# Mutating a minibinder against a Streptomyces helix-turn-helix regulator

The binder covered a largely helical surface of its target, a helix-turn-helix transcriptional regulator from Streptomyces. Arginines and lysines flanked a central stretch of leucine, serine and threonine, and all three helices of the 90-residue minibinder reached this surface. Every structure and binding effect described here was computed, not measured.

Target sequence: GAAPRPRGPTAPGSHPGGYRELSGREVEVLRLVAEGQSNKAIGVSMGLSALTVKSHLARIARKLGTGDRAGMVAVALRTGIIH

Starting binder: SPGMLPKDAEEMRKEVNKMLKEVVKDTDSPEIKKKAKKILMKNMEELGEFVGNQADEKGLDPGNPTDEQMQEATQEVRDEIIEAAKEQLQ

Each mutant of the binder was built from, and compared with, the best design so far, called the baseline.

## p.Asp8Asn/p.Glu15Leu/p.Arg78Gln

The binder's Asp8 lay against target Ser38 and Asn39, hydrogen-bonded to the Asn39 backbone and formed a salt bridge with Arg69. Its Glu15 rested on target Leu51, which its Arg78 only grazed. Carrying these mutations, the binder was predicted to attach far less firmly. No reliable pose emerged. Losing the salt bridge may have mattered, but the three effects could not be separated.

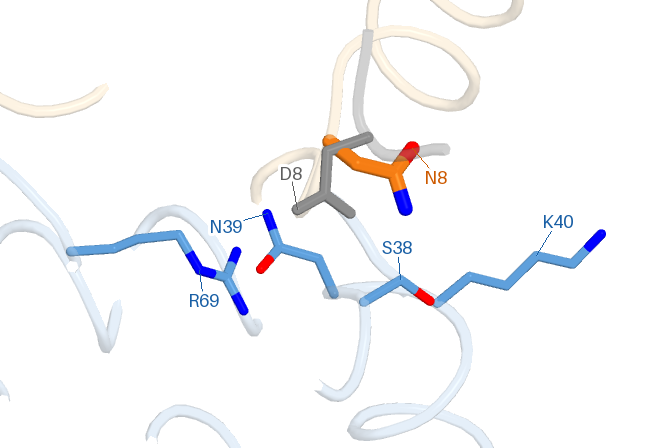
p.Asp8Asn overlaid on the baseline pose near target Ser38, Asn39, Lys40 and Arg69, with the old side chain gray, the new one orange and target residues blue. These views use one predicted model apiece and draw its polar contacts as dashes; the text counts only contacts that most of the models share.

## p.Arg78Ser

This mutation shortened only the binder's Arg78, in helix 3 at the edge of target Leu51. The predicted bottom line was much poorer binding, with no dependable placement. So faint a contact hardly explained the loss, although a long side chain may have helped shelter the leucine or support the binder's fold.

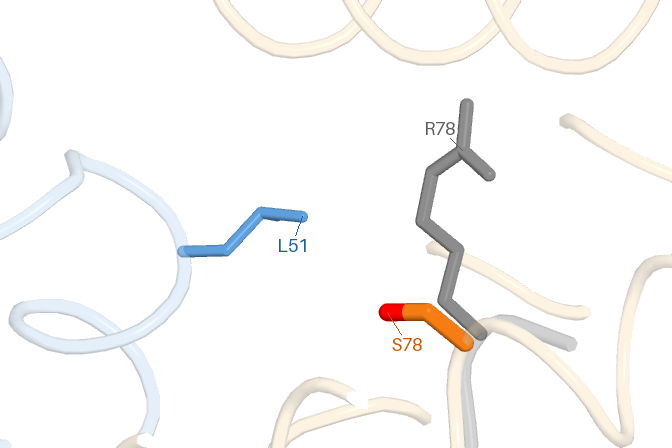
p.Arg78Ser beside target Leu51.

## p.Glu45Arg

The binder's Glu45, in helix 2, just brushed target Lys54. In the p.Glu45Arg mutant, the modelled interaction was greatly weakened. The complex could not be placed with confidence, plausibly because the charge reversal brought repulsion toward a basic surface.

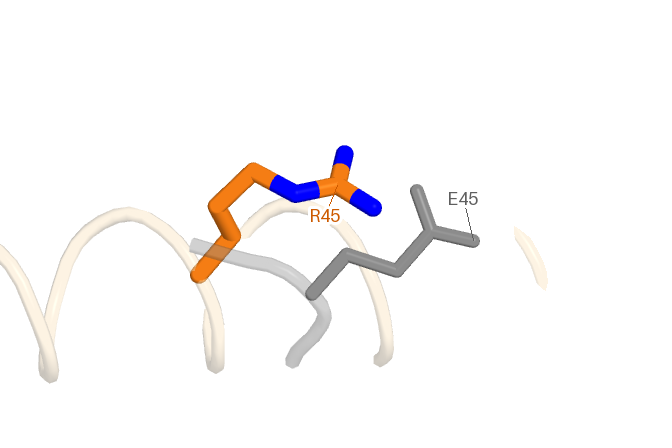
p.Glu45Arg overlaid on the baseline pose, with no target residue close enough to draw.

## p.Ser29Asp/p.Phe50Leu/p.Arg78Met

The binder's Ser29, in a loop, and Phe50, in helix 2, had no lasting target contacts, while its Arg78 skimmed target Leu51. This form was predicted to grip the target less tightly. Met78 settled against the target leucine, and the other two positions stayed out of contact. The contacts did not account for the decline.

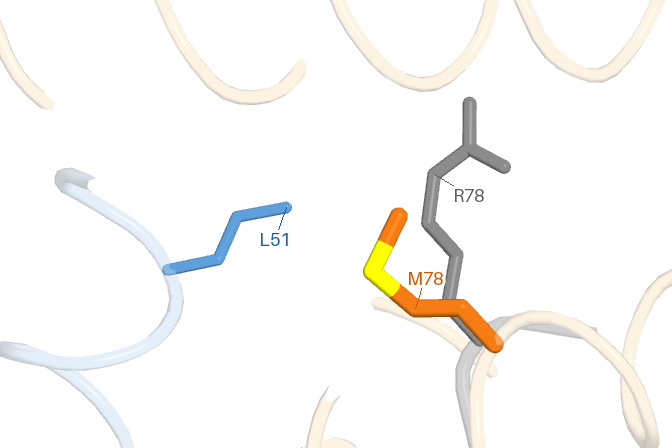
p.Arg78Met beside target Leu51.

## p.Lys7Glu/p.Pro62Glu/p.Asp79Asn

The binder's Lys7 rested on target Ser38, its loop residue Pro62 grazed target Arg59, and its Asp79 had no regular partner. Carrying these mutations, the binder was expected to attach more firmly, and it became the baseline.

Glu7 kept the Ser38 contact, while Glu62 and Asn79 made no lasting ones. Binder Asn53 gained a hydrogen bond to target Arg62 as binder Asp56 lost its salt bridge there, and binder Asn64 reached target Ser23. A more negative net charge may have suited the basic surface, though no mutation was tested alone.

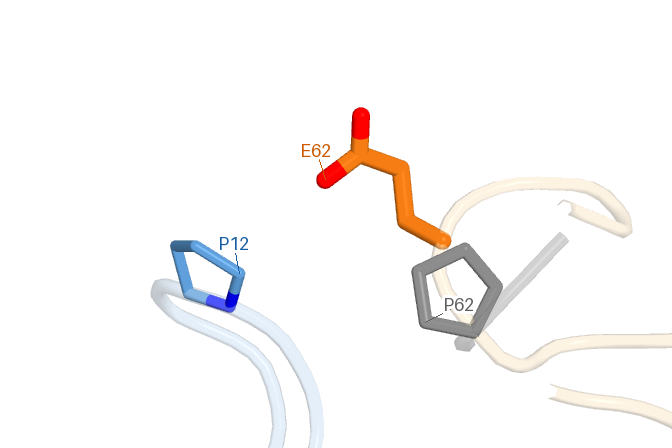
p.Pro62Glu near target Pro12, with the previous binder overlaid on the new pose.

## p.Gly3Leu/p.Glu49Ala/p.Gly63Asn

The binder's Gly3 lightly touched target Arg69, its Glu49 had no steady partner, and its Gly63 backbone hydrogen-bonded to target Arg59. The computed bottom line was essentially unaffected binding, so the baseline stood.

In a shifted pose, Leu3 met target Leu57, Ala58 and Asp68, and its backbone bonded to Asn39 and Arg69. Binder Pro2 and Met4 also engaged. However, Asn63 lost the Arg59 bond and binder Leu47 left target Lys54, so gains and losses may have cancelled.

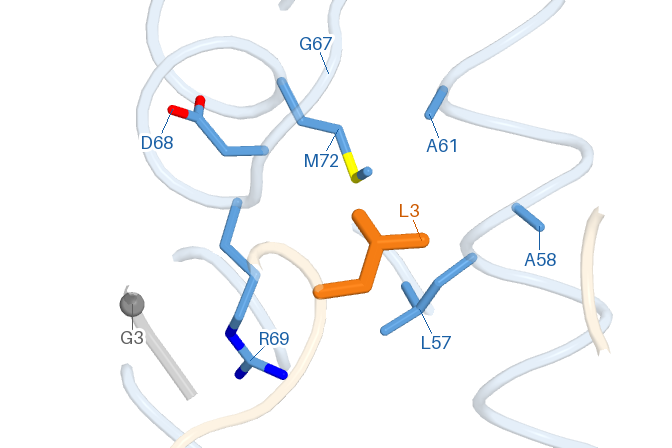
p.Gly3Leu near target Leu57, Ala58, Asp68 and Arg69, with the previous binder overlaid on the new pose.

## p.Val51His

The binder's Val51, in helix 2, sat against target Ser55. In the p.Val51His mutant, the predicted interaction was severely weakened. No trustworthy pose was found, suggesting that a larger, polar ring fitted poorly where the compact valine had been.

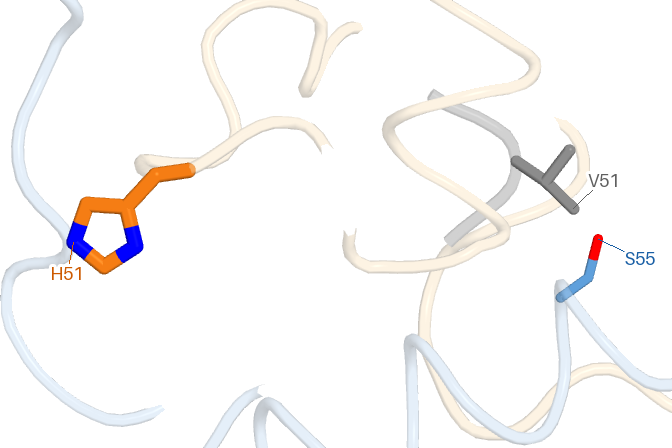
p.Val51His overlaid on the baseline pose beside target Ser55.

## p.Glu7Pro/p.Glu15Lys/p.Leu47Gln

The binder's Glu7 touched target Ser38, its Glu15 touched Leu51, and its Leu47 spanned Leu51 and Lys54. This form was predicted to grip far less tightly, and its position was uncertain. Any of the three could have been responsible: proline can disrupt a helix, lysine added positive charge, and glutamine made a hydrophobic contact polar.

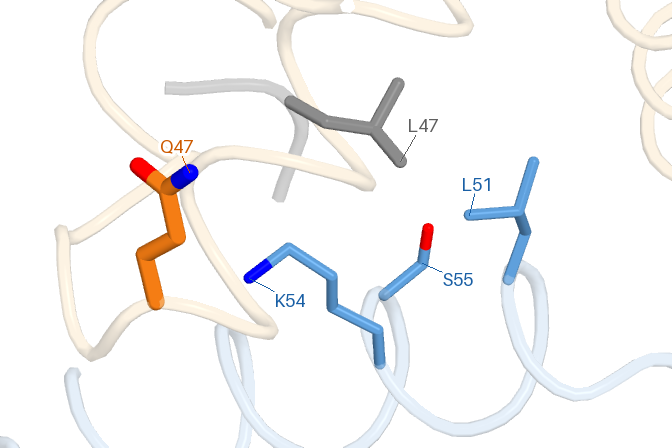
p.Leu47Gln overlaid on the baseline pose near target Leu51, Lys54 and Ser55.

## p.Leu5Met/p.Asn53Leu/p.Gln71Leu

The binder's Leu5 nestled against target Ser38 and Arg69, its Asn53 hydrogen-bonded to Arg62, and its Gln71 brushed Leu48 and Thr52. Carrying these mutations, the binder was expected to attach much less firmly. It found no convincing pose. Leucine could not supply Asn53's side-chain hydrogen bond, one possible cause among three changes.

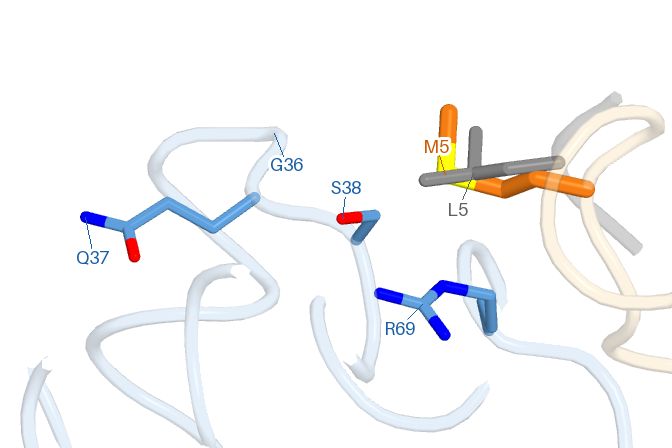
p.Leu5Met near target Gly36, Gln37, Ser38 and Arg69.

## p.Phe50Tyr

The binder's Phe50 had no persistent target contact, and this mutation added only a hydroxyl to its ring. The predicted bottom line was improved binding, and the mutant became the baseline.

Tyr50 also stayed clear of the target, but the pose moved. Binder Asp56 regained its salt bridge with target Arg62, and binder Val51 reached target Ala58. Meanwhile, binder Met12 left target Lys54, binder Met44 and Leu47 left target Leu51, and binder Lys14 approached the like-charged target Lys40. These mixed changes gave no clear explanation; the benefit was presumably indirect.

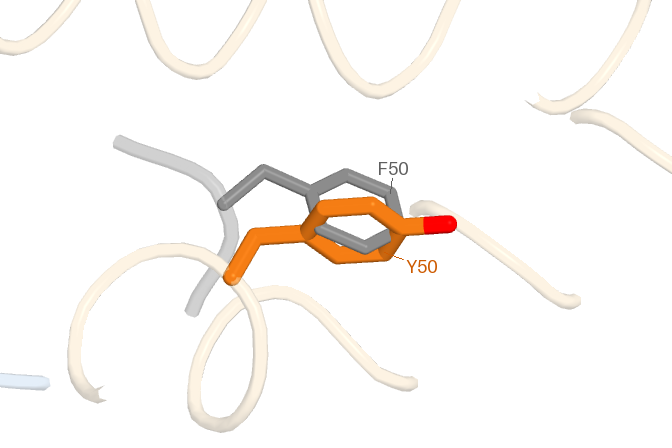
p.Phe50Tyr, with no target residue close enough to draw.

## p.Glu15Tyr/p.Asp56Glu/p.Arg78Met

The binder's Glu15 and Arg78 both now lay against target Leu51, and its Asp56 paired with target Arg62. In this mutant, the modelled interaction was weakened.

All three replacements kept those contacts. A shift restored the contacts of binder Met12, Met44 and Leu47, but broke those of binder Val51, Asp61 and Thr74 with target Ala58, Arg62 and Thr52, respectively. The cause was unclear, although every mutant lacking the binder's Arg78 had fared worse.

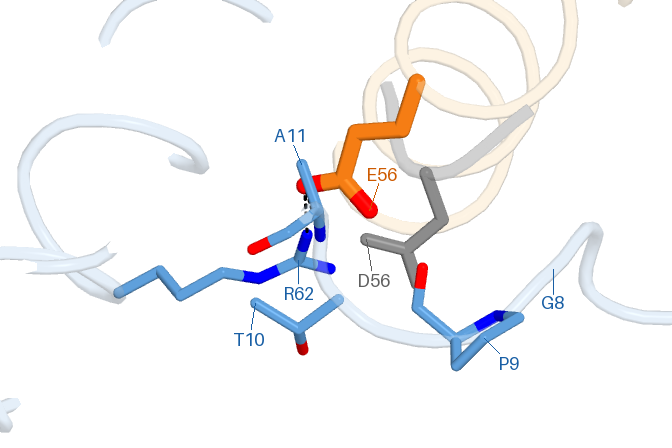
p.Asp56Glu near target Arg62 and the stretch from Gly8 to Ala11.

## p.Gly52Val/p.Asp56Glu/p.Gln71Asn

The binder's Gly52 scarcely reached target Arg62, its Asp56 formed a salt bridge with that arginine, and its Gln71 rested on target Leu48 and Thr52. This form was predicted to grip more tightly and became the baseline.

Val52 fitted against target Ala58, Arg59 and Arg62, Glu56 kept the salt bridge, and Asn71 hydrogen-bonded to target Thr52. As the pose shifted, binder Met12 and Met44 regained their contacts and the Glu45 backbone bonded to target Lys54, while the same three contacts broke as in the preceding mutant. Valine plausibly filled space that glycine had left empty, but its contribution was not isolated.

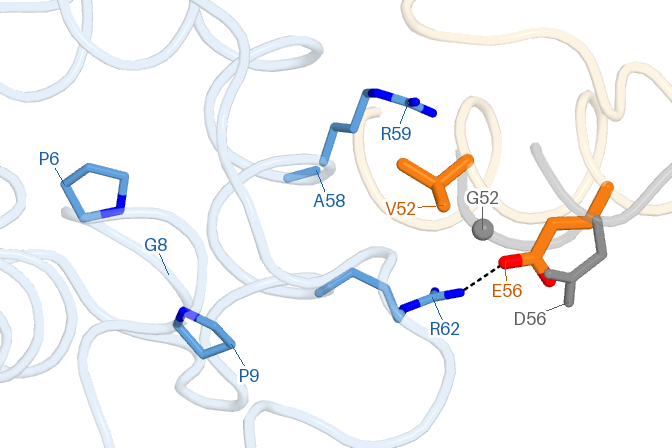
p.Gly52Val/p.Asp56Glu near target Ala58, Arg59 and Arg62.

## p.Asp8Ser/p.Leu47Arg/p.Glu49Tyr

The binder's Asp8 engaged target Ser38, Asn39 and Arg69, its Leu47 covered Leu51 and Lys54, and its Glu49 now paired with Arg62. Carrying these mutations, the binder was predicted to attach far less firmly. No credible pose remained. Removing two salt-bridging acids while placing arginine beside a target lysine probably spoiled the charge match.

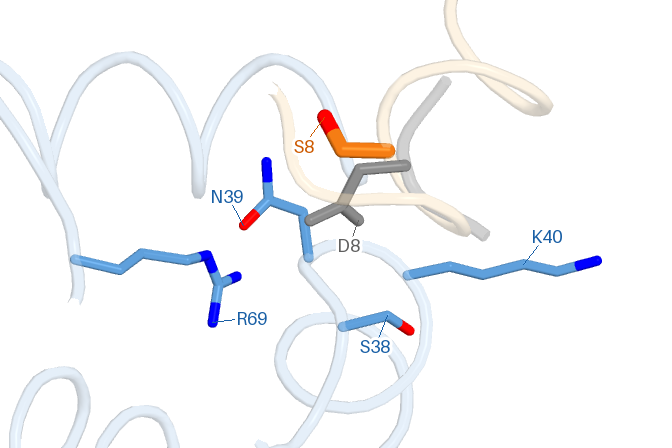
p.Asp8Ser overlaid on the baseline pose near target Ser38, Asn39, Lys40 and Arg69.

## p.Val51Asn

The binder's Val51 still rested on target Ser55. The computed bottom line on p.Val51Asn was much poorer binding. Asn51 made no steady contact, binder Glu11 lost its salt bridge to target Lys40, and binder Met12 and Glu45 let go of target Lys54. Since asparagine is close to valine in size, the position appeared to need nonpolar character.

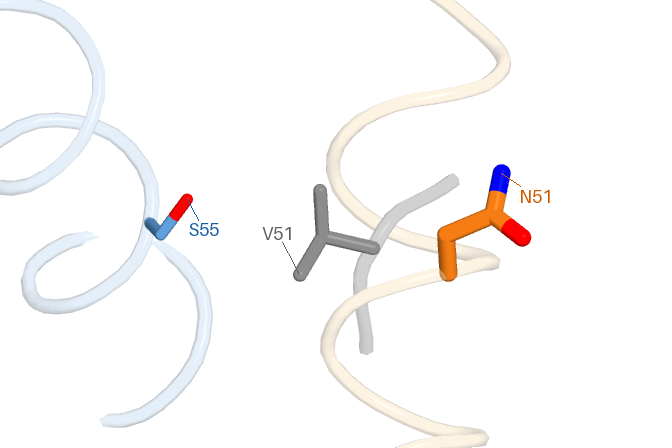
p.Val51Asn beside target Ser55.

## p.Val51Ile

This mutation added one carbon to the binder's Val51 where it met target Ser55. In the p.Val51Ile mutant, the predicted interaction was weakened.

Ile51 kept that contact, and the backbone of binder Leu60 bonded to target Arg59. However, binder Glu11, Glu45 and Asn53 lost their links to target Lys40, Lys54 and Arg62, respectively. Isoleucine cost less than histidine or asparagine had, suggesting a snug site that favored a small hydrophobic residue.

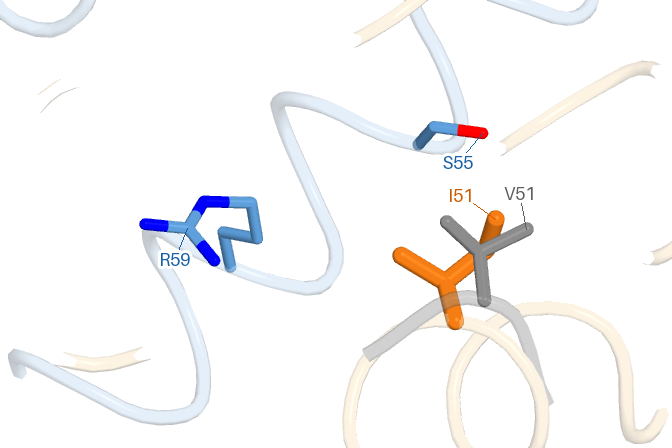
p.Val51Ile near target Ser55 and Arg59.

## p.Glu7Asn/p.Asn64Glu/p.Met70His

The binder's Glu7 hydrogen-bonded to target Ser38, and its Asn64 touched Ser23 and bonded to Arg59 and Lys63. Its Met70 lay across target Thr52, Ser55, His56 and Arg59. This form was expected to grip much less tightly and could not be positioned reliably. Disturbed hydrogen bonds or a polar ring at position 70 may have outweighed any attraction from the new acid.

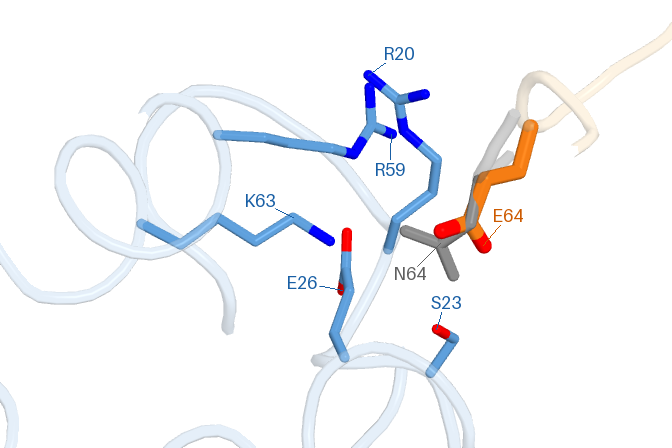
p.Asn64Glu near target Ser23, Arg59 and Lys63.

## p.Met70Val

Here the binder's Met70, spanning target Thr52, Ser55, His56 and Arg59, was changed alone. Carrying p.Met70Val, the binder was predicted to attach with about equal firmness, and the baseline stood. Val70 kept the first three contacts but fell short of target Arg59, which also lost its bond to binder Asn64. A smaller nonpolar side chain apparently sufficed.

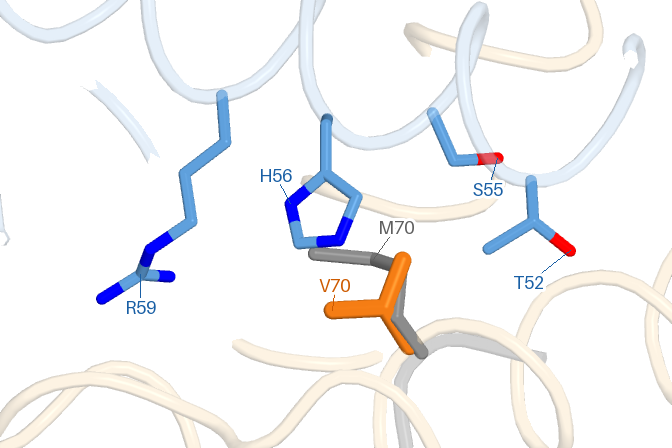
p.Met70Val near target Thr52, Ser55, His56 and Arg59.

## The resulting design and the target's preferences

The best design combined p.Lys7Glu/p.Pro62Glu/p.Asp79Asn, p.Phe50Tyr and p.Gly52Val/p.Asp56Glu/p.Gln71Asn. It had a confidently modelled interface and was predicted to bind far better than the starting binder.

Final binder: SPGMLPEDAEEMRKEVNKMLKEVVKDTDSPEIKKKAKKILMKNMEELGEYVVNQAEEKGLDEGNPTDEQMNEATQEVRNEIIEAAKEQLQ

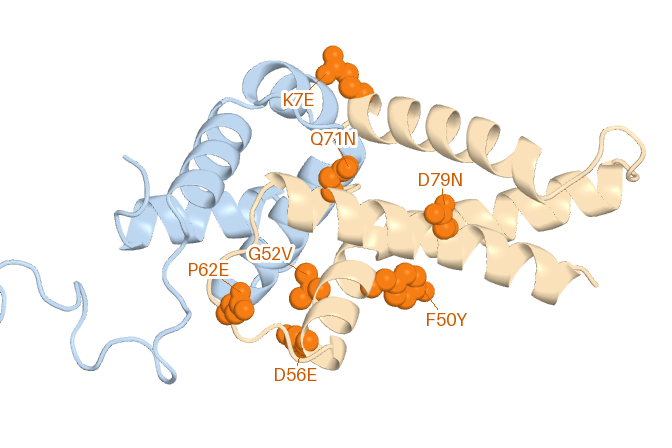
The final complex, with the target pale blue, the binder pale orange and side chains that differ from the start as orange spheres.

The predictions favored a nonpolar center on the binder: Met12, Met44 and Leu47 over target Leu51 and Lys54, Val51 against target Ser55, Val52 beside target Ala58, and methionine or valine at position 70. Around it, they favored acids facing basic residues, with binder Asp8 at target Arg69, Glu11 at Lys40, Glu49 and Glu56 at Arg62, and Asp67 at Arg25. The binder's Asn53, Asn64, Asn71 and Thr74 supplied hydrogen bonds. Most of these roles rested on modelled contacts or combined mutations.

The firmest predicted preferences came from single mutations of the binder: tyrosine over phenylalanine at 50, valine over larger or polar residues at 51, glutamate over arginine at 45, and arginine over serine at 78. More tentatively, the predictions argued against removing Asp8's charge or making position 47 polar. They also discouraged treating a residue with few target contacts as free to change.